Q: How does a binder grip a shallow patch of exposed tryptophan, prolines and bare backbone, with charged residues at its rim? That is the problem at the active site of bacterial thioredoxin.

The target is: MSSELIVHTSDAAFEKDVLNADIPVLLDFWAPWCGPCKMIAPILDDIAAEFEGRLKVVKLNIDDNEATPSRFGVRGIPTLMVFKNGEVVATKVGALAKGQLTAFVEASIA

The starting nanobody, numbered sequentially along its chain, is: QVQLQESGGGLVQAGGSLRLSCAASGSDFDILSTDWDRQAPGKQRELVATIFLSDVTLYADSVKGRFTISRDNAKNTVYLQMNSLKPEDTAVYYCNAQVLRRGEPLANYWGQGTQVTVSS

Co-folded model of the target and the binder:
């Protein structure tokens, strides 16, 4: 399974895992109570495998980590953000089908 | 405080239709998304459908093409139109919502549930 490619970050590790990453990051803000978050989780596993080497897929659990969601103005989950060189270059709130998510990632990292 | 109240459940024969409602009441809140979940006896609760504030919708594979989620913002109500019902759809249906209140973390609220029973 491709879930081993997913990096689970925290408020403490966020700078290292996301802001200082050498390649673009797809950051997923999620929580265990969020049904739609669980629905897209397998899609994120697929994306991580398909974009290995070109994209780092990172998840942040908002129940355990309140500072980072506040810093980036997260108002609902799932929220997906693409980071390049430590800056947000794209945001999607809500879930996407795999084709839409793939297109979102490709457009954001190009 | 936010309260969610489901209605519209009942007994229906296979092939029939029902429309569930989830009405939100309270003050000083924003609803950012609403889900319908269901739980059959002895089973885990499962997501059925979601509608986001953006009007993006999601459906479980088992209900695609048969169920439709929609929202009426004037009434603070989310609907689940259930067509072509099957005995396998028998469950307690719950609505739940992501709610944001000023100065508080994003939180999840649940209704009390409404029973849907589909007879063969």
């Amino acid at each position: 399974m491709s879930s081993e490619l997913i990096v689970h970050t925290s408020d403490a590790a966020f700078e290292k895992d996301v802001l200082n990453a050498d390649i673009p990051v797809l950051l997923d803000f999620w929580a265990p109570w969020c049904g739609p978050c669980k629905m897209i989780a397998p899609i994120l596993d697929d994306i991580a495998a398909e974009f290995e080497g070109r994209l780092k897929v990172v998840k942040l659990n908002i129940d355990d980590n309140e500072a980072t969601p506040s810093r980036f103005g997260v108002r609902g989950i799932p929220t997906l953000m693409v980071f390049k060189n430590g800056e947000v270059v794209a945001t999607k709130v809500g879930a996407l089908a795999k084709g839409q998510l793939t297109a979102f990632v490709e457009a954001s990292i190009a | 405080q936010v309260q969610l109240q489901e209605s519209g459940g009942g007994l229906v024969q296979a092939g029939g239709s029902l429309r569930l409602s989830c009405a939100a009441s309270g003050s000083d809140f924003d609803i950012l998304s609403t889900d319908w979940d269901r739980q059959a006896p002895g089973k885990q609760r499962e997501l059925v459908a979601t509608i986001f504030l953006s009007d993006v919708t999601l459906y479980a594979d088992s209900v695609k093409g048969r169920f439709t989620i929609s929202r009426d913002n004037a009434k603070n109500t989310v609907y689940l139109q259930m067509n072509s019902l099957k005995p396998e759809d028998t469950a307690v249906y719950y609505c739940n919502a992501q709610v944001l209140r000023r100065g508080e973390p994003l939180a999840n609220y649940w209704g009390q549930g409404t029973q849907v029973t589909v007879s063969s």

A: Its CDR3 loop lies against target W33 and I77, CDR2 and the framework surround target P36, and CDR1 meets target R75. All structures and binding effects here are computed, and none has been checked by experiment.

Q: What do the binder mutations Y59→W and L106→Y do?

A: The mutant ranks lower and cannot be placed reliably. Originally, binder L106 nestles among target W33, I62, G76 and I77, while binder Y59 only grazes target M39. Tyrosine may be too bulky at 106, but the two effects cannot be separated.

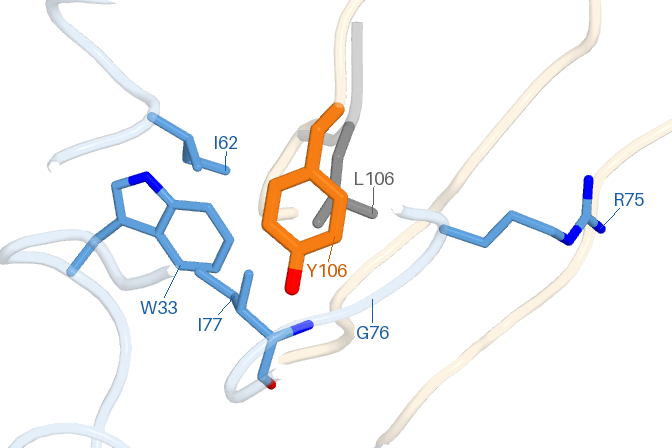
L106→Y is overlaid on the earlier pose, with the old side chain gray, the new one orange, and target residues including W33, I62 and I77 blue. Here and below, any dashes link polar atoms that lie close in one sampled model; only those that persist from model to model count as bonds in the text.

Q: And L106→K with N108→E?

A: By the model, this mutant is far less likely to bind, and its pose is uncertain. Both original residues touch target W33, so putting charges beside that ring plausibly costs water contacts without compensation.

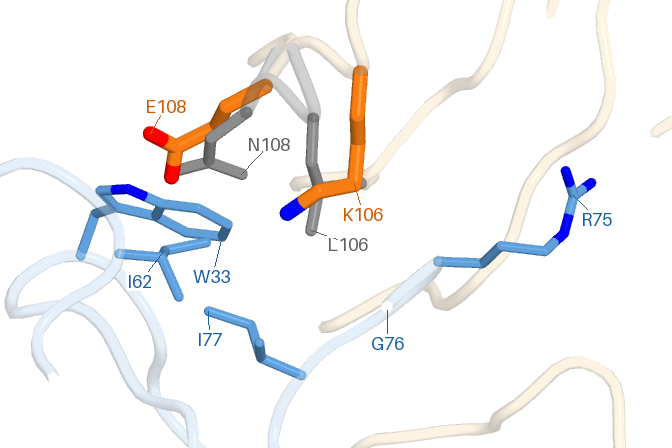
L106→K and N108→E are overlaid on the earlier pose near target W33 and I62.

Q: What about Q98→L with L106→V?

A: The predicted effect is strongly negative, with no dependable pose. Binder Q98 hydrogen-bonds to the backbone of target I77, which a leucine side chain cannot do, and valine shortens the reach of position 106. Either could matter.

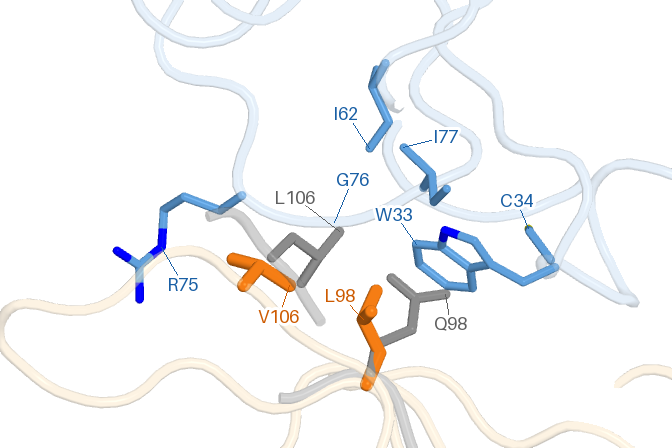
Q98→L and L106→V are overlaid on the earlier pose beside target W33 and I77.

Q: How do L32→Y and P105→R fare?

A: The modelled interface improves, making this the best design so far. Binder L32 touches only target R75, whereas tyrosine also reaches G76, I77 and V93 and hydrogen-bonds to the G94 backbone. The new arginine forms a salt bridge with target E66, although binder L106 loses target I77. Neither mutation can be credited alone.

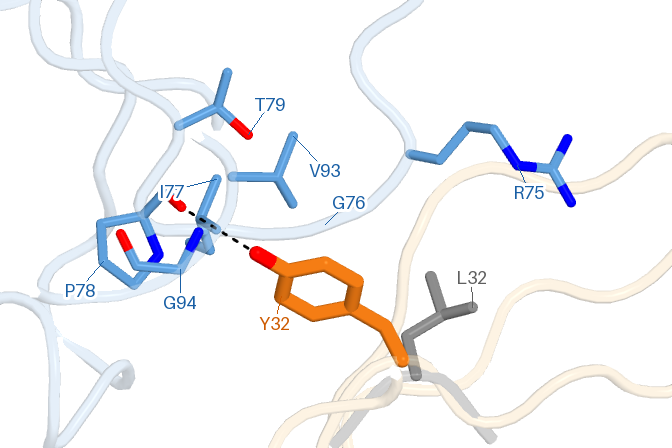
L32→Y is shown with target R75, G76, I77, V93 and G94.

Q: From there, what do Y32→T and S33→A do?

A: This mutant ranks higher, and both mutations are carried forward. Threonine gives up the ring's wider contacts but hydrogen-bonds to the backbone of target R75, while binder L106 picks up target I62 and I77. Binder residue 33 makes no lasting contact in either form.

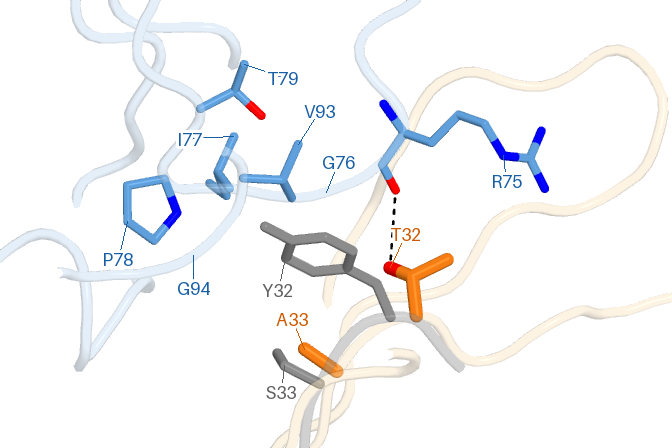
Y32→T and S33→A are shown with target R75, G76 and I77.

Q: What happens with L58→H and R105→N?

A: The predicted effect is negative. Histidine keeps target M39 and A95 but loses P36. Asparagine still touches target E66, but lacks arginine's salt bridge and its hydrogen bond to the target D63 backbone. Either set of losses could be responsible.

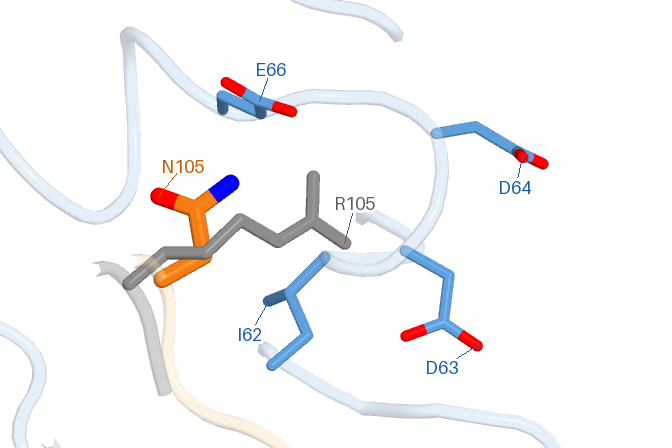
R105→N is shown near target D63 and E66.

Q: And F52→Y with N96→Q?

A: The ranking hardly moves, so neither is kept. Tyrosine hydrogen-bonds to the backbone of target I77, and glutamine to that of target W33. However, the ring leaves target P36 and P78, and binder L47 and L58 lose some packing, so gains and losses may cancel.

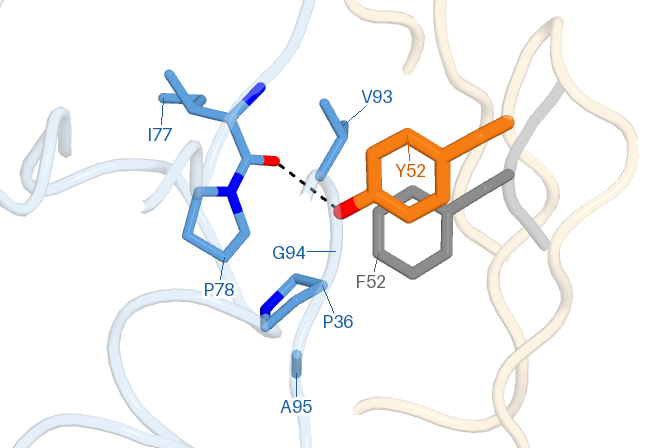
F52→Y is shown among target P36, I77, P78 and G94.

Q: What about R105→P with A107→G?

A: The predicted effect is neutral, and the best design so far stands. Proline touches target E66 without the salt bridge or the bond to target D63. Binder residue 107 only brushes target W33 either way.

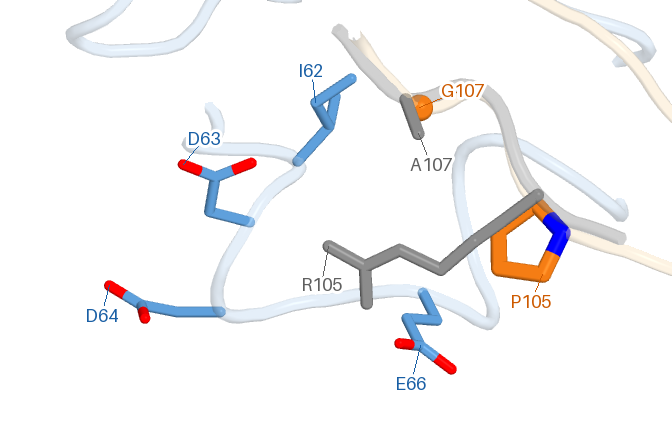
R105→P and A107→G are shown with target D63 and E66.

Q: What does T32→Y do alone?

A: It ranks about level, so threonine stays. Tyrosine trades the backbone bond to target R75 for contact with G76 and V93. Since these residues perform alike, the earlier gain probably comes from S33→A, though no direct contact explains it.

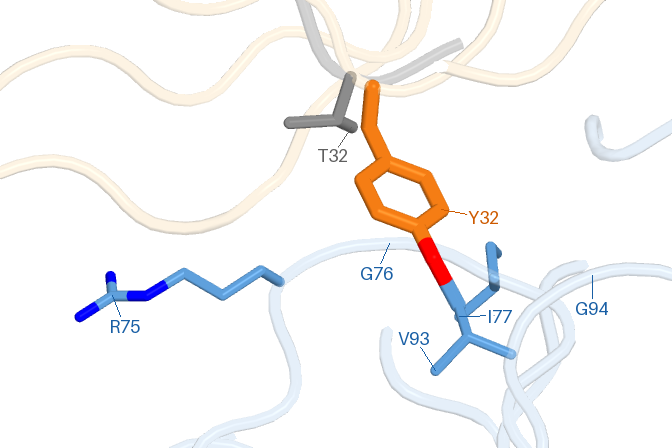
T32→Y is shown beside target R75, G76 and V93.

Q: And Y59→M?

A: By the model, binding is about equally likely, and the mutation is dropped. Neither side chain has a persistent contact with the target.

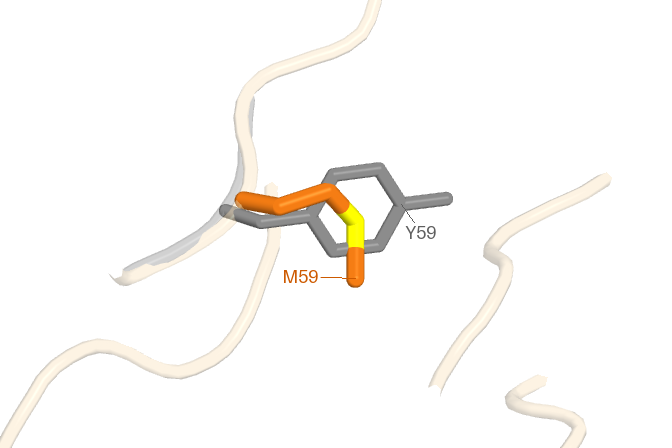
Y59→M is shown with no target residue close enough to draw.

Q: How do Q98→G and L106→Q fare?

A: The mutant ranks far lower and has no trustworthy pose. Glycine removes the side chain that lies against target W33 and bonds to the I77 backbone. Glutamine puts a polar group where leucine meets target I62 and I77. Both changes plausibly hurt.

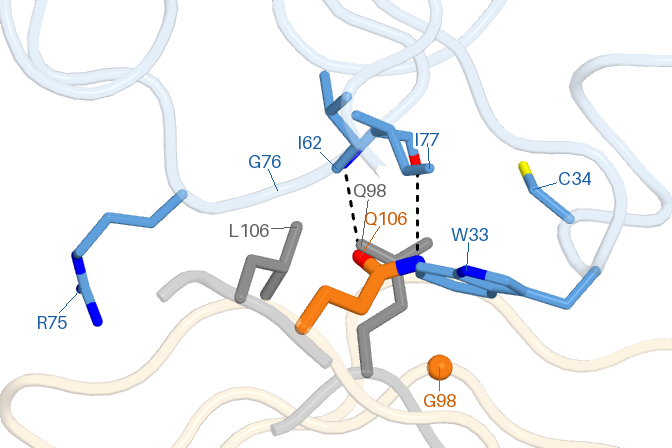
Q98→G and L106→Q are shown with target W33, I62 and I77.

Q: What about T50→L?

A: The modelled interface deteriorates. Leucine touches target P36 as threonine does, but binder D35 and F52 lose that proline, and F52 also leaves target P78 for G76 and V93. The larger side chain seems to disturb its neighbours' packing.

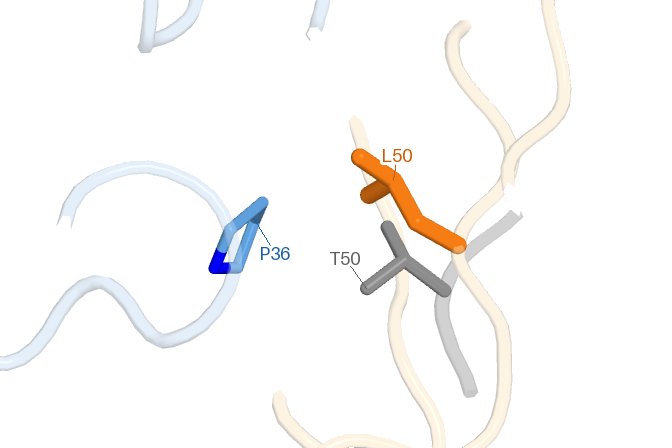
T50→L is shown against target P36.

Q: What does R105→P do by itself?

A: The predicted effect is positive, and this becomes the best design so far. Proline keeps contact with target E66 but loses the salt bridge and the bond to target D63, so contacts do not explain the gain. It may stiffen the loop, a benefit that the flexible glycine of A107→G could offset in the earlier pair.

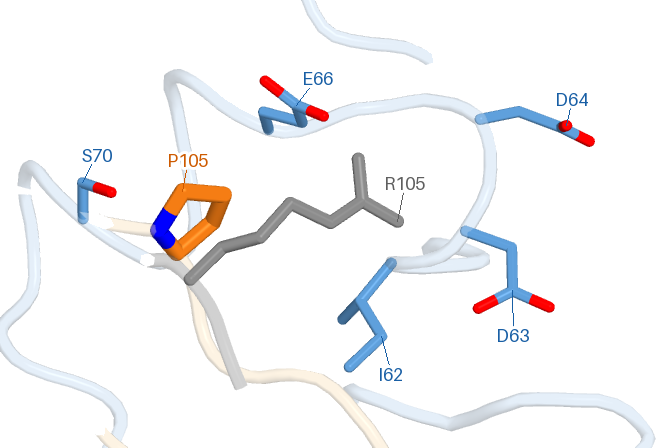
R105→P is shown near target D63, E66 and S70.

Q: And T32→Y with F52→R?

A: This mutant is much less likely to bind, by the model, and finds no convincing pose. Binder T32 bonds to the target R75 backbone, while binder F52 rests on target P36, P78 and G94. Tyrosine's earlier neutrality at 32 casts suspicion on the arginine.

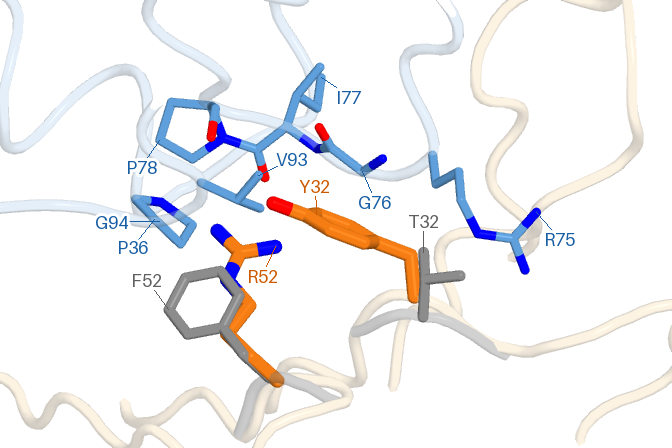
T32→Y and F52→R are overlaid on the earlier pose near target P36, R75 and P78.

Q: What about D30→S with P105→F?

A: It ranks lower. Binder residue 30 only skims target R75 in either form, and phenylalanine adds target S70 to the E66 contact. Losing proline's rigidity might outweigh that addition, but the serine could also contribute.

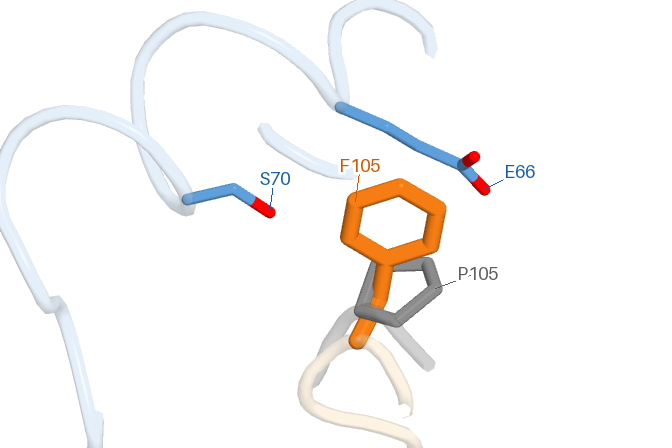
P105→F is shown beside target E66 and S70.

Q: What does F52→R do alone?

A: The predicted effect is strongly negative, again without a reliable pose, so this mutation suffices for a large drop. A flexible, charged side chain is probably a poor substitute for a flat ring against target P36 and P78.

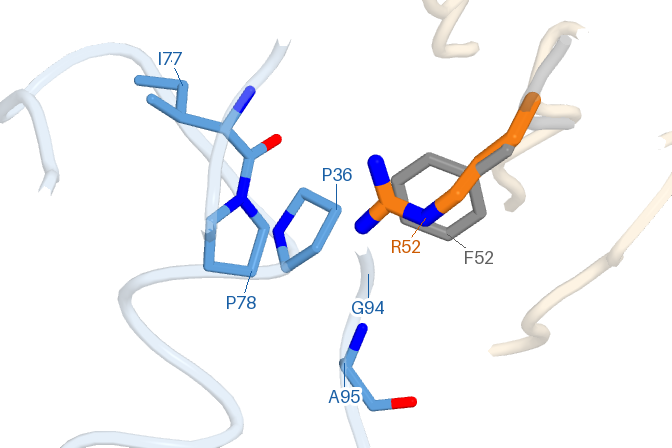
F52→R is overlaid on the earlier pose near target P36, P78 and G94.

Q: And Q98→W?

A: The mutant ranks far lower, and its placement is unresolved. Tryptophan probably cannot fit beside target W33 while reproducing glutamine's bond to the target I77 backbone.

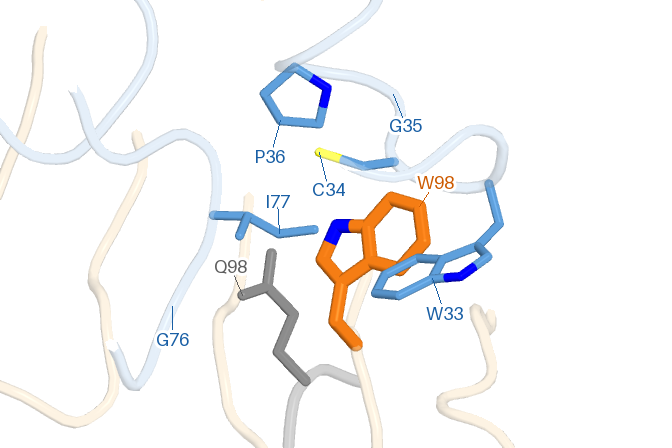
Q98→W is shown with target W33, C34 and I77.

Q: How does D30→W fare?

A: The predicted effect is negligible, and aspartate stays. Its contact with target R75 is marginal, and tryptophan makes no consistent contact, so little seems to be at stake.

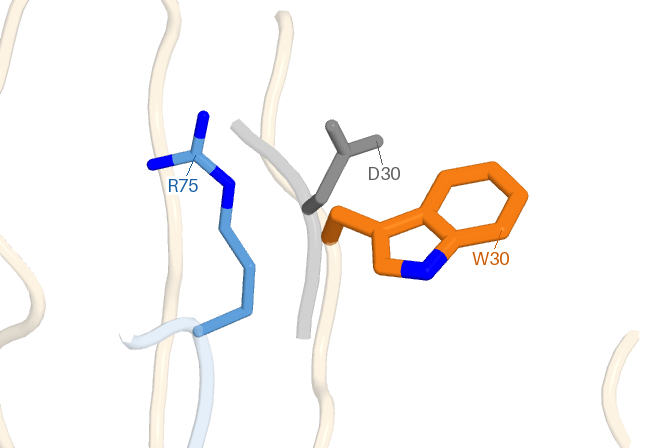
D30→W is shown with target R75.

Q: What about F52→I with N96→R?

A: The modelled interface deteriorates. Arginine keeps the backbone bond to target W33 and adds packing there. Isoleucine leaves target P36 and P78 for G76, I77 and V93. Binder L58 also loses target P36, and binder N108 its hydrogen bond to target W33. Uncovering the prolines may be the cost, though neither mutation is isolated.

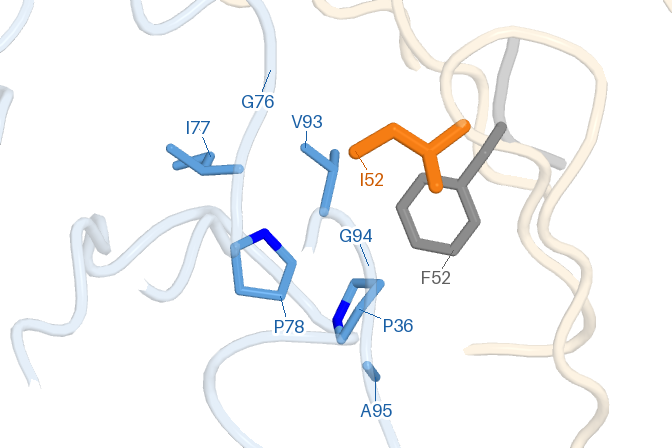
F52→I is shown among target P36, I77, P78 and V93.

Q: Which design comes out best overall?

A: The one carrying L32→T and S33→A, with the original proline restored at 105. It ranks far higher than the start, and its predicted interface is moderately confident.

Its sequence is: QVQLQESGGGLVQAGGSLRLSCAASGSDFDITATDWDRQAPGKQRELVATIFLSDVTLYADSVKGRFTISRDNAKNTVYLQMNSLKPEDTAVYYCNAQVLRRGEPLANYWGQGTQVTVSS

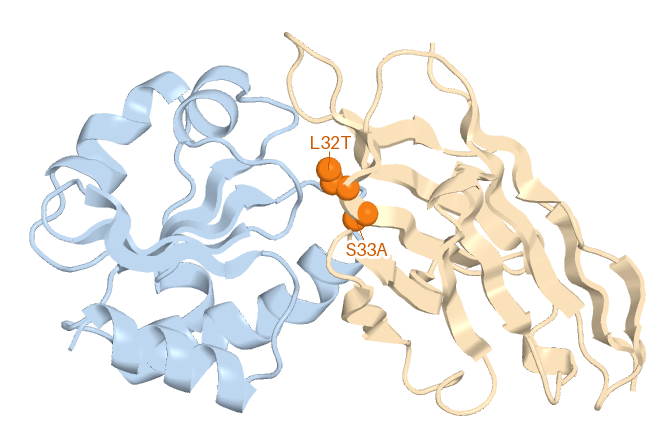
The final complex is shown with the target pale blue, the binder pale orange, and side chains that differ from the start as orange spheres.

Q: So what does this target want from a binder?

A: The predictions favor snug nonpolar packing combined with hydrogen bonds to exposed backbone. At the centre, that means a glutamine amide at binder 98 for the target I77 backbone, leucine at 106 against target I62 and I77, and an aromatic ring at 52 by target P36 and P78. A small threonine at binder 50 appears to leave room for that ring, while binder N96 and N108 hydrogen-bond to target W33.

Around this core, the model favors alanine at binder 33, proline at 105, and threonine or tyrosine at 32. Binder positions 30 and 59 tolerate the single mutations tried. The predictions argue against arginine at 52, extra bulk at 50 or 98, and, less certainly because it is only changed in pairs, replacing L106. They also caution against counting on an added salt bridge or hydrogen bond to improve the design.